# Designing a nanobody against a Mut7-C RNase domain-containing protein

The target, a Mut7-C RNase domain-containing protein from an unclassified Hydrogenophaga: MNATPESTAPTEPSPLCEPCQGIQRNWRGAPGHPELQQGKHRKELRGEVQVTITGYFCDRCGAHWHYTNDKTNQRAGWSLAPK

The starting nanobody: DVQLQASGGGSVQAGGSLRLSCVASQNIYEFASMGWYRQVPGSQRERVALIKGDRITYAGSVEGRFTISRDNAKNSIYLQMNNLKPEDSAVYYCRAIGFDEYWGQGTQVTVSS

Folding the sequences together gives this model.
Amino acid sequence: MNATPESTAPTEPSPLCEPCQGIQRNWRGAPGHPELQQGKHRKELRGEVQVTITGYFCDRCGAHWHYTNDKTNQRAGWSLAPK
Amino acid sequence: DVQLQASGGGSVQAGGSLRLSCVASQNIYEFASMGWYRQVPGSQRERVALIKGDRITYAGSVEGRFTISRDNAKNSIYLQMNNLKPEDSAVYYCRAIGFDEYWGQGTQVTVSS
Repeated sequence: MNATPESTAPTEPSPLCEPCQGIQRNWRGAPGHPELQQGKHRKELRGEVQVTITGYFCDRCGAHWHYTNDKTNQRAGWSLAPK
Repeated sequence: DVQLQASGGGSVQAGGSLRLSCVASQNIYEFASMGWYRQVPGSQRERVALIKGDRITYAGSVEGRFTISRDNAKNSIYLQMNNLKPEDSAVYYCRAIGFDEYWGQGTQVTVSS
């Protein structure tokens, strides 16, 4: 009735550029693209496994990517960084 | 939390010079890269200059006129802008890339003919 919109993002994410759209997400070993600027990494415990997560930033579209290197999980690899 | 403070903007006549400064709240050798970007209203930010390790790159439109430098002891990067042109007028931002990215507040540069 007095509805505030549900907590949906009020703006769509910026459109990914074509090279970013081509990144295969959640597949360890998948390549990035040349215009990603590699940032620093950090280590996290996920369960009993220590994984390395590296930040990447696209110079074309500004997308913030993580690459998760988890040798026990084939579905690691590229993901968009959470906000 | 990383904070970047950009300063040094102002108004100059064409052909003049300005020097921008960006001070970080932590040791800048801990970043993967730092750089300067600029934006005119209604346009996307464009990269002007970048330091990544010991490599420096410039946008073609500023090469030979602008010089980026780094002073680790002061946790700062600088942009020396010579032979300024009206098309260099913009808000200039510094950026640092670590695990996350960080942006400074803008500093306005206005070049009048």

Residues are numbered sequentially along each chain, not by an antibody scheme. All structures and binding outcomes here are computed, not measured.

The site is a set of target strands with an adjoining loop. The nanobody's CDR3 supplies most of the starting contacts: Ile97 rests on target Gln37 and Phe57, Gly98 forms a backbone-to-backbone hydrogen bond with target Lys40, and Glu101 lies against target Phe57. Binder Phe99 sits among target His41, Arg42, Ile53, Thr54 and His66. Binder Arg47 and Arg95 form salt bridges with target Asp59, while Ala32 in CDR1 touches target Gly39 and Lys40.

Each variant is made from, and compared with, the best design so far, called the template.

## 1. I97L + E101P

Predicted affinity is higher for I97L + E101P, which becomes the template. Binder Leu97 keeps isoleucine's contacts with target Gln37 and Phe57 and adds Gly39. Pro101 retains the Phe57 contact and also reaches target His64, while binder Tyr37 and Arg95 settle against Phe57. Nonpolar packing around this ring plausibly helps, though the two mutations cannot be credited separately.

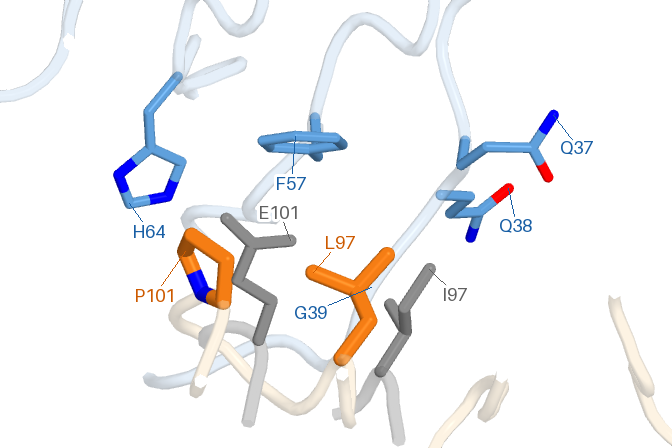
I97L + E101P beside target Gln37, Gly39, Phe57 and His64, with old side chains in gray, new ones in orange and target residues in blue. Here and below, any dashes link polar atoms that lie close in one sampled model; the description keeps to bonds found in a majority of the models.

## 2. R95A + D100N

The calculation rates R95A + D100N about level with the template, which stays. Binder Ala95 gives up arginine's packing on target Phe57 and its salt bridge with Asp59; Asn100 touches target His64 as aspartate did. New contacts from binder Ser33, Tyr37 and Leu50 to target Gln37 may offset the loss.

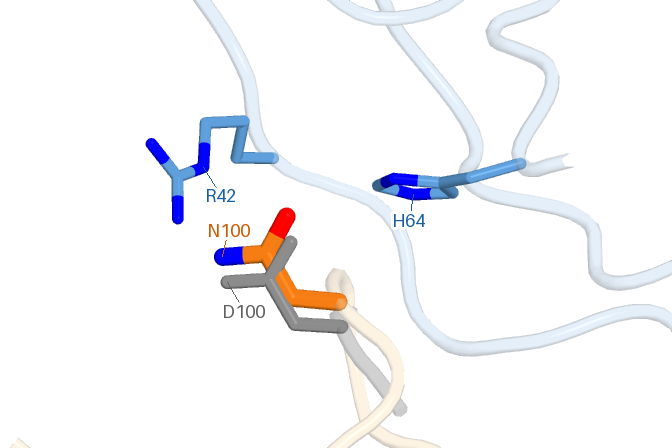
D100N near target Arg42 and His64.

## 3. L97F + F99D

L97F + F99D is strongly disfavored by the calculation. No reliable binding arrangement emerges, so the new contacts are unknown. Binder position 97 gains bulk while position 99 trades a broadly packed ring for a small charged group, and either could be responsible.

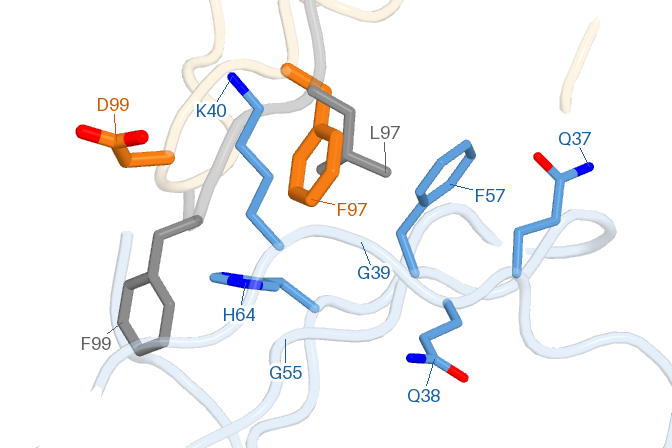
L97F + F99D with target Gln37, Gly39, Lys40, Phe57 and His64.

## 4. K52P + L97N

K52P + L97N underperforms in silico. Binder position 52, in CDR2, only grazes the target before and after. Asn97 keeps target Phe57 but loses Gln37 and Gly39, and the nanobody shifts, with its Tyr37 and Arg95 leaving Phe57. A polar amide seems a poor substitute for leucine, although proline could also disturb CDR2.

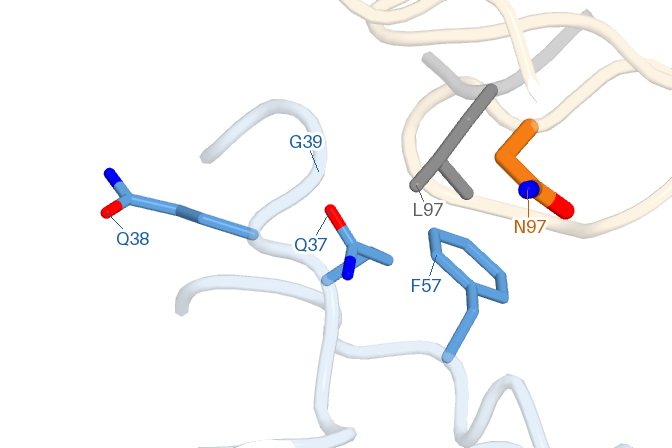
L97N beside target Gln37, Gly39 and Phe57.

## 5. Y29D

Y29D leaves predicted affinity essentially unchanged and is not kept. In CDR1, Tyr29 has no consistent target contact, and Asp29 merely brushes target Lys40. The opposite charges apparently meet too loosely to matter.

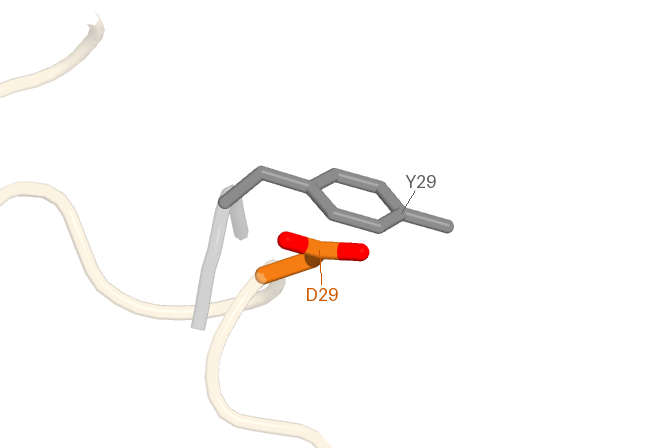
Y29D, with no target residue close enough to be drawn.

## 6. P101L

Predicted affinity is lower with P101L. Leucine touches the same target residues as proline, Phe57 and His64, but binder Phe99 loses contact with target Gly55. Proline's restricted backbone may help hold CDR3 in a shape that seats its neighbors.

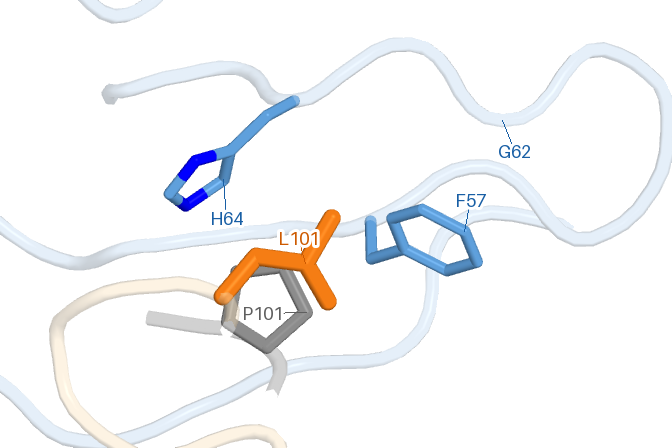
P101L near target Phe57, Gly62 and His64.

## 7. L50T + F99H

L50T + F99H underperforms by a wide margin in silico. Binder Thr50 loses leucine's faint contact with target Gln37. His99 keeps phenylalanine's packing partners and hydrogen-bonds to target Arg42 and the Ile53 backbone, though the backbone bond to His64 disappears. The new bonds may not repay the cost of burying a polar ring, but L50T could share the blame.

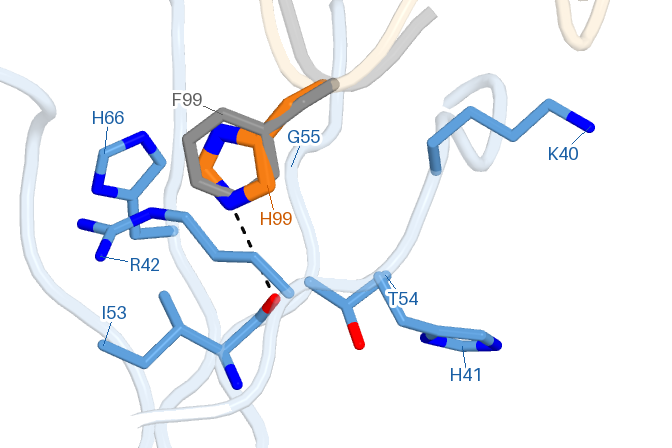
F99H among target His41, Arg42, Ile53, Thr54 and His66.

## 8. L97I + F99Y

The calculation heavily disfavors L97I + F99Y and finds no dependable pose. The variant restores the starting isoleucine at binder position 97 and adds a hydroxyl to the ring at 99. Without contacts to compare, the cause remains open.

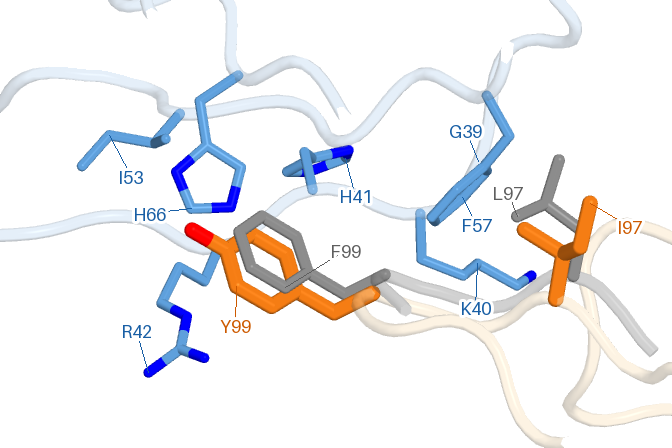
L97I + F99Y with target Gly39, Arg42, Ile53, Phe57 and His66.

## 9. F99Y

F99Y alone gives lower predicted affinity. Binder Tyr99 gains a hydrogen bond to target His66 but loses Gly55, suggesting that the hydroxyl is accommodated at some cost to fit. The drop is smaller than in variant 8, which implies that Ile97 added to that penalty.

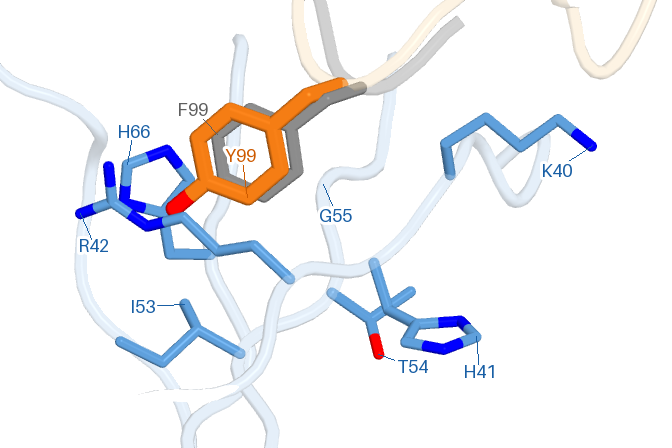
F99Y among target His41, Arg42, Ile53, Gly55 and His66.

## 10. R95A

R95A performs about as well as the template in silico and is not adopted. Binder Ala95 makes no lasting target contact, so arginine's packing on target Phe57 and salt bridge with Asp59 appear dispensable. Exposed ion pairs often contribute little, because both partners must shed water to meet.

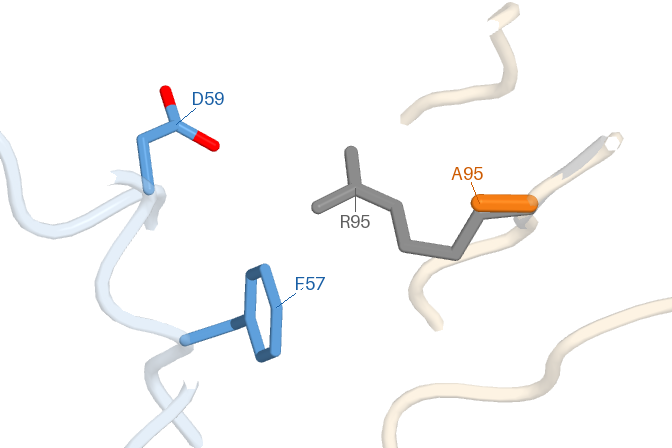
R95A near target Phe57 and Asp59.

## 11. F31R

Predicted affinity is far lower for F31R. Binder Phe31 only skims target Lys40 and arginine makes no stable contact, so direct interactions hardly explain the drop. Neighboring Ala32 loses target Gly39, hinting that the ring supports the shape of CDR1.

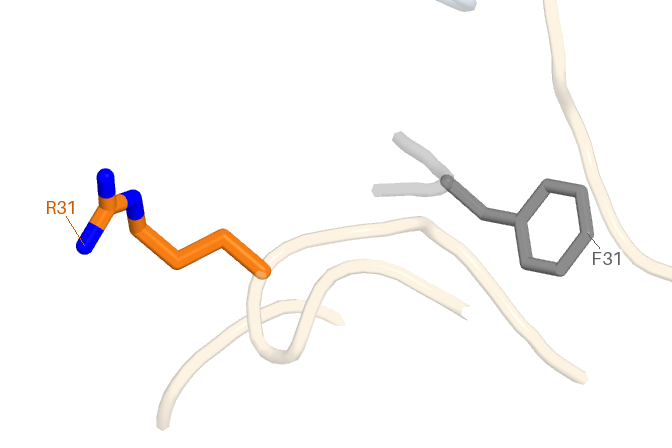
F31R, with the old binder laid onto the new pose and no target residue close enough to be drawn.

## 12. E30S + D100L

E30S + D100L is disfavored by the calculation. Binder position 30 stays marginally in touch with target Lys40. Leu100 loses aspartate's contact with target His64, and binder Tyr37 leaves Phe57. An unburied leucine offers little, but removing a negative charge near Lys40 could also matter.

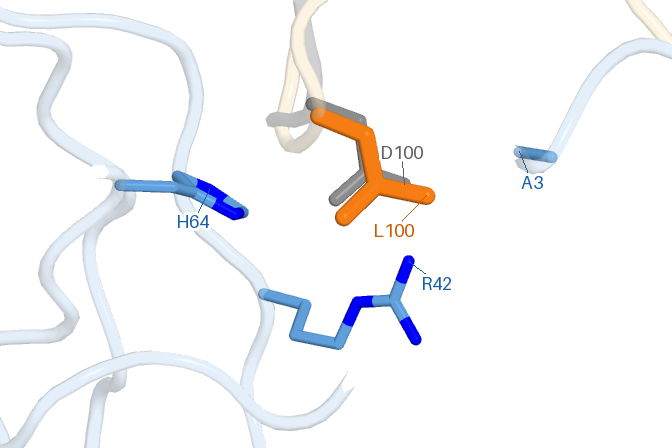
D100L near target Ala3, Arg42 and His64.

## 13. K52R + L97N

In silico, K52R + L97N underperforms the template. Binder Arg52 reaches target Gln37 and pairs with Asp59, but binder Arg47 and Tyr37 lose their bonds to that aspartate. Asn97 again retains only target Phe57. Since both Asn97 variants fall behind, the loss of leucine is the likely common cause.

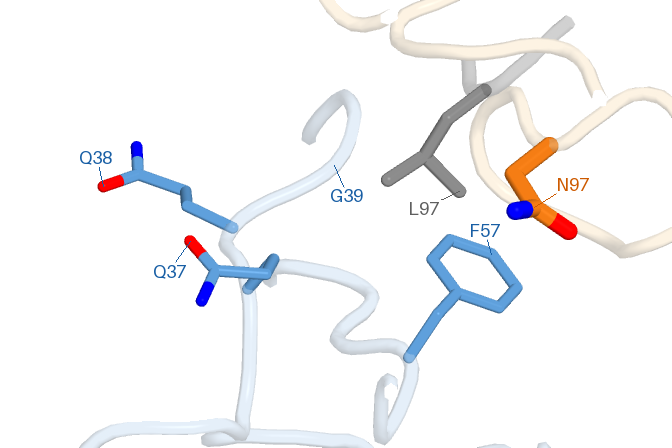
L97N beside target Gln37, Gly39 and Phe57.

## 14. F99L

F99L makes no appreciable difference to predicted affinity, and the template keeps phenylalanine. Binder Leu99 contacts only target Ile53 and Thr54, while binder Ser33, Tyr37 and Arg95 gain hydrogen bonds to target Gln37, perhaps compensating. Set against tyrosine, this suggests that a well-fitting nonpolar group matters more than aromaticity.

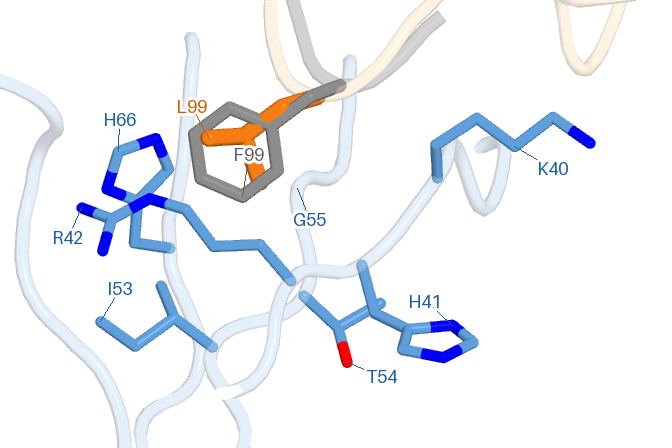
F99L among target His41, Arg42, Ile53, Thr54 and His66.

## 15. L97S + F99I

With L97S + F99I, predicted affinity is much lower, and the model cannot place the nanobody with confidence. Serine removes most of the nonpolar surface at binder position 97, and isoleucine brings branching close to the backbone at 99. Their effects cannot be separated.

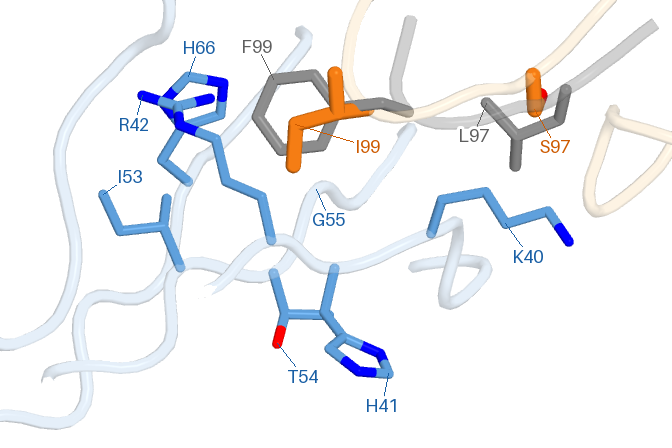
L97S + F99I with target Lys40, His41, Arg42, Ile53 and His66.

## 16. L97V

L97V is sharply disfavored by the calculation. Binder Val97 loses target Phe57 and scarcely reaches Gln37 and Gly39. Being hydrophobic is evidently not enough: one carbon shorter than leucine, valine seems unable to span these residues.

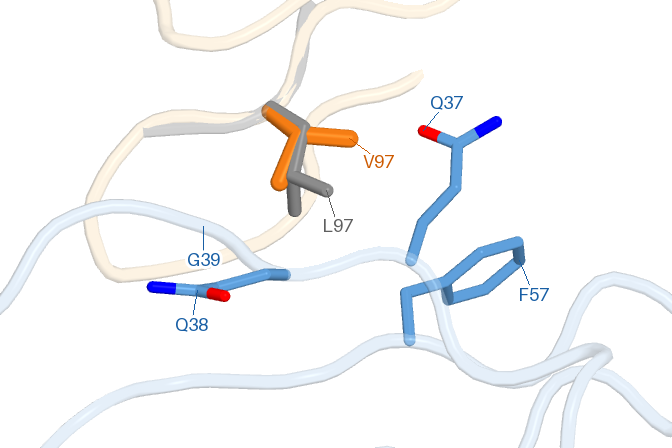
L97V beside target Gln37, Gly39 and Phe57.

## 17. R95K + D100S

R95K + D100S outperforms the template in silico and replaces it. Binder Lys95 keeps target Phe57 without the Asp59 salt bridge, and Ser100 largely withdraws from target His64. The nanobody shifts, with Ser33 and Tyr37 hydrogen-bonding to target Gln37 and Leu50 packing against it. Those contacts also appeared in variant 2 without a gain, so they do not fully explain this one, and neither mutation is isolated.

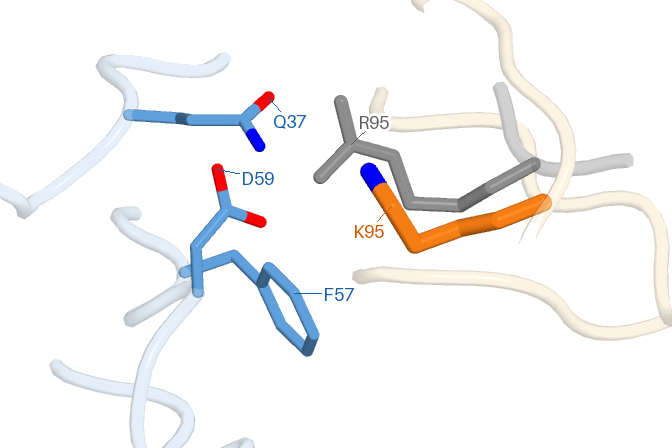
R95K near target Gln37, Phe57 and Asp59.

## 18. S33R

For S33R, predicted affinity is lower. Binder Arg33 keeps serine's hydrogen bond to target Gln37, packs against it and bonds to the Gln38 backbone, while binder Lys95 pairs with Asp59. However, binder Tyr37 and Leu50 lose Gln37, and Tyr37 also leaves Phe57. The long side chain probably crowds out its neighbors.

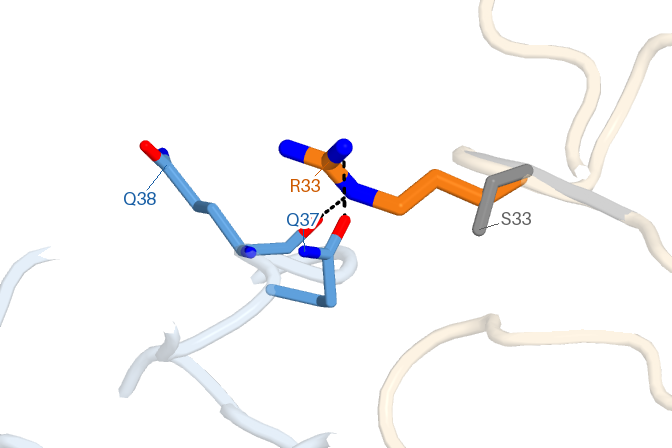
S33R beside target Gln37 and Gln38, with the old binder laid onto the new pose.

## 19. K95Y

K95Y is favored by the calculation and is carried forward. Where lysine touched only target Phe57, binder Tyr95 packs against both Phe57 and Gln37 and hydrogen-bonds to the latter. A ring with a polar tip plausibly suits this aromatic and amide pair. The pose shifts: binder Tyr37 moves its packing from Phe57 to Asp59, binder Gln44 bonds to the target Arg60 backbone, and binder Ser33 releases Gln37.

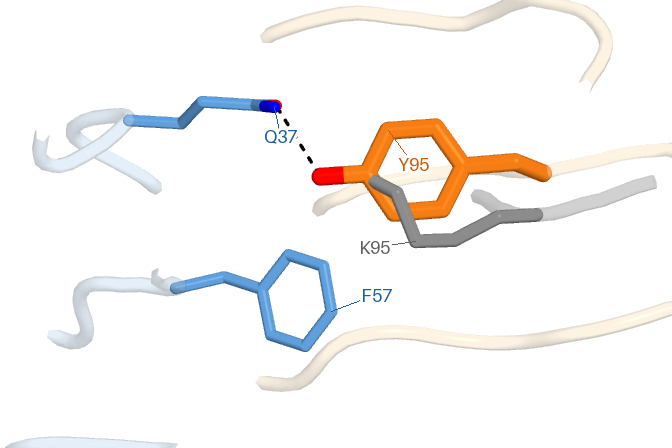
K95Y beside target Gln37 and Phe57.

## What the target wants from a binder

Variant 19 is the best overall, with a confidently modelled interface and far higher predicted affinity than the start. It carries R95Y + I97L + D100S + E101P, all in CDR3.

Final sequence: DVQLQASGGGSVQAGGSLRLSCVASQNIYEFASMGWYRQVPGSQRERVALIKGDRITYAGSVEGRFTISRDNAKNSIYLQMNNLKPEDSAVYYCYALGFSPYWGQGTQVTVSS

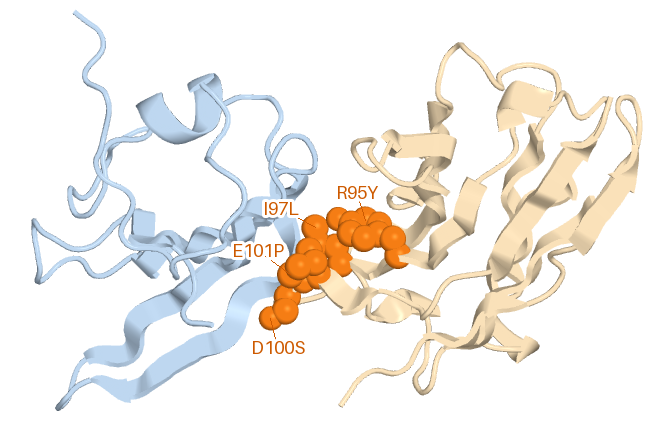
The final complex, with the target in pale blue, the binder in pale orange and side chains that differ from the start as orange spheres.

The predictions favor a binder that surrounds target Phe57, here with Tyr95, Leu97, Pro101 and framework Trp103. Tyrosine at 95 also engages target Gln37, leucine at 97 has the reach to cover Gln37 and Gly39, and proline at 101 adds His64. Binder position 99 suits a nonpolar side chain, phenylalanine or leucine, against target Ile53 and Thr54.

Polar contacts frame this core: binder Gly98 pairs with the target Lys40 backbone, framework Tyr37 and Arg47 hold target Asp59, and Gln44 reaches the Arg60 backbone. In CDR1, where Ala32 lies on target Gly39 and Lys40, the calculations favor keeping Phe31 and a small residue at 33.

They disfavor shorter or polar side chains at 97, polar groups at 99, leucine at 101 and arginine at 31 or 33. Extra hydrogen bonds and salt bridges bring no predicted benefit in the variants that lose packing elsewhere.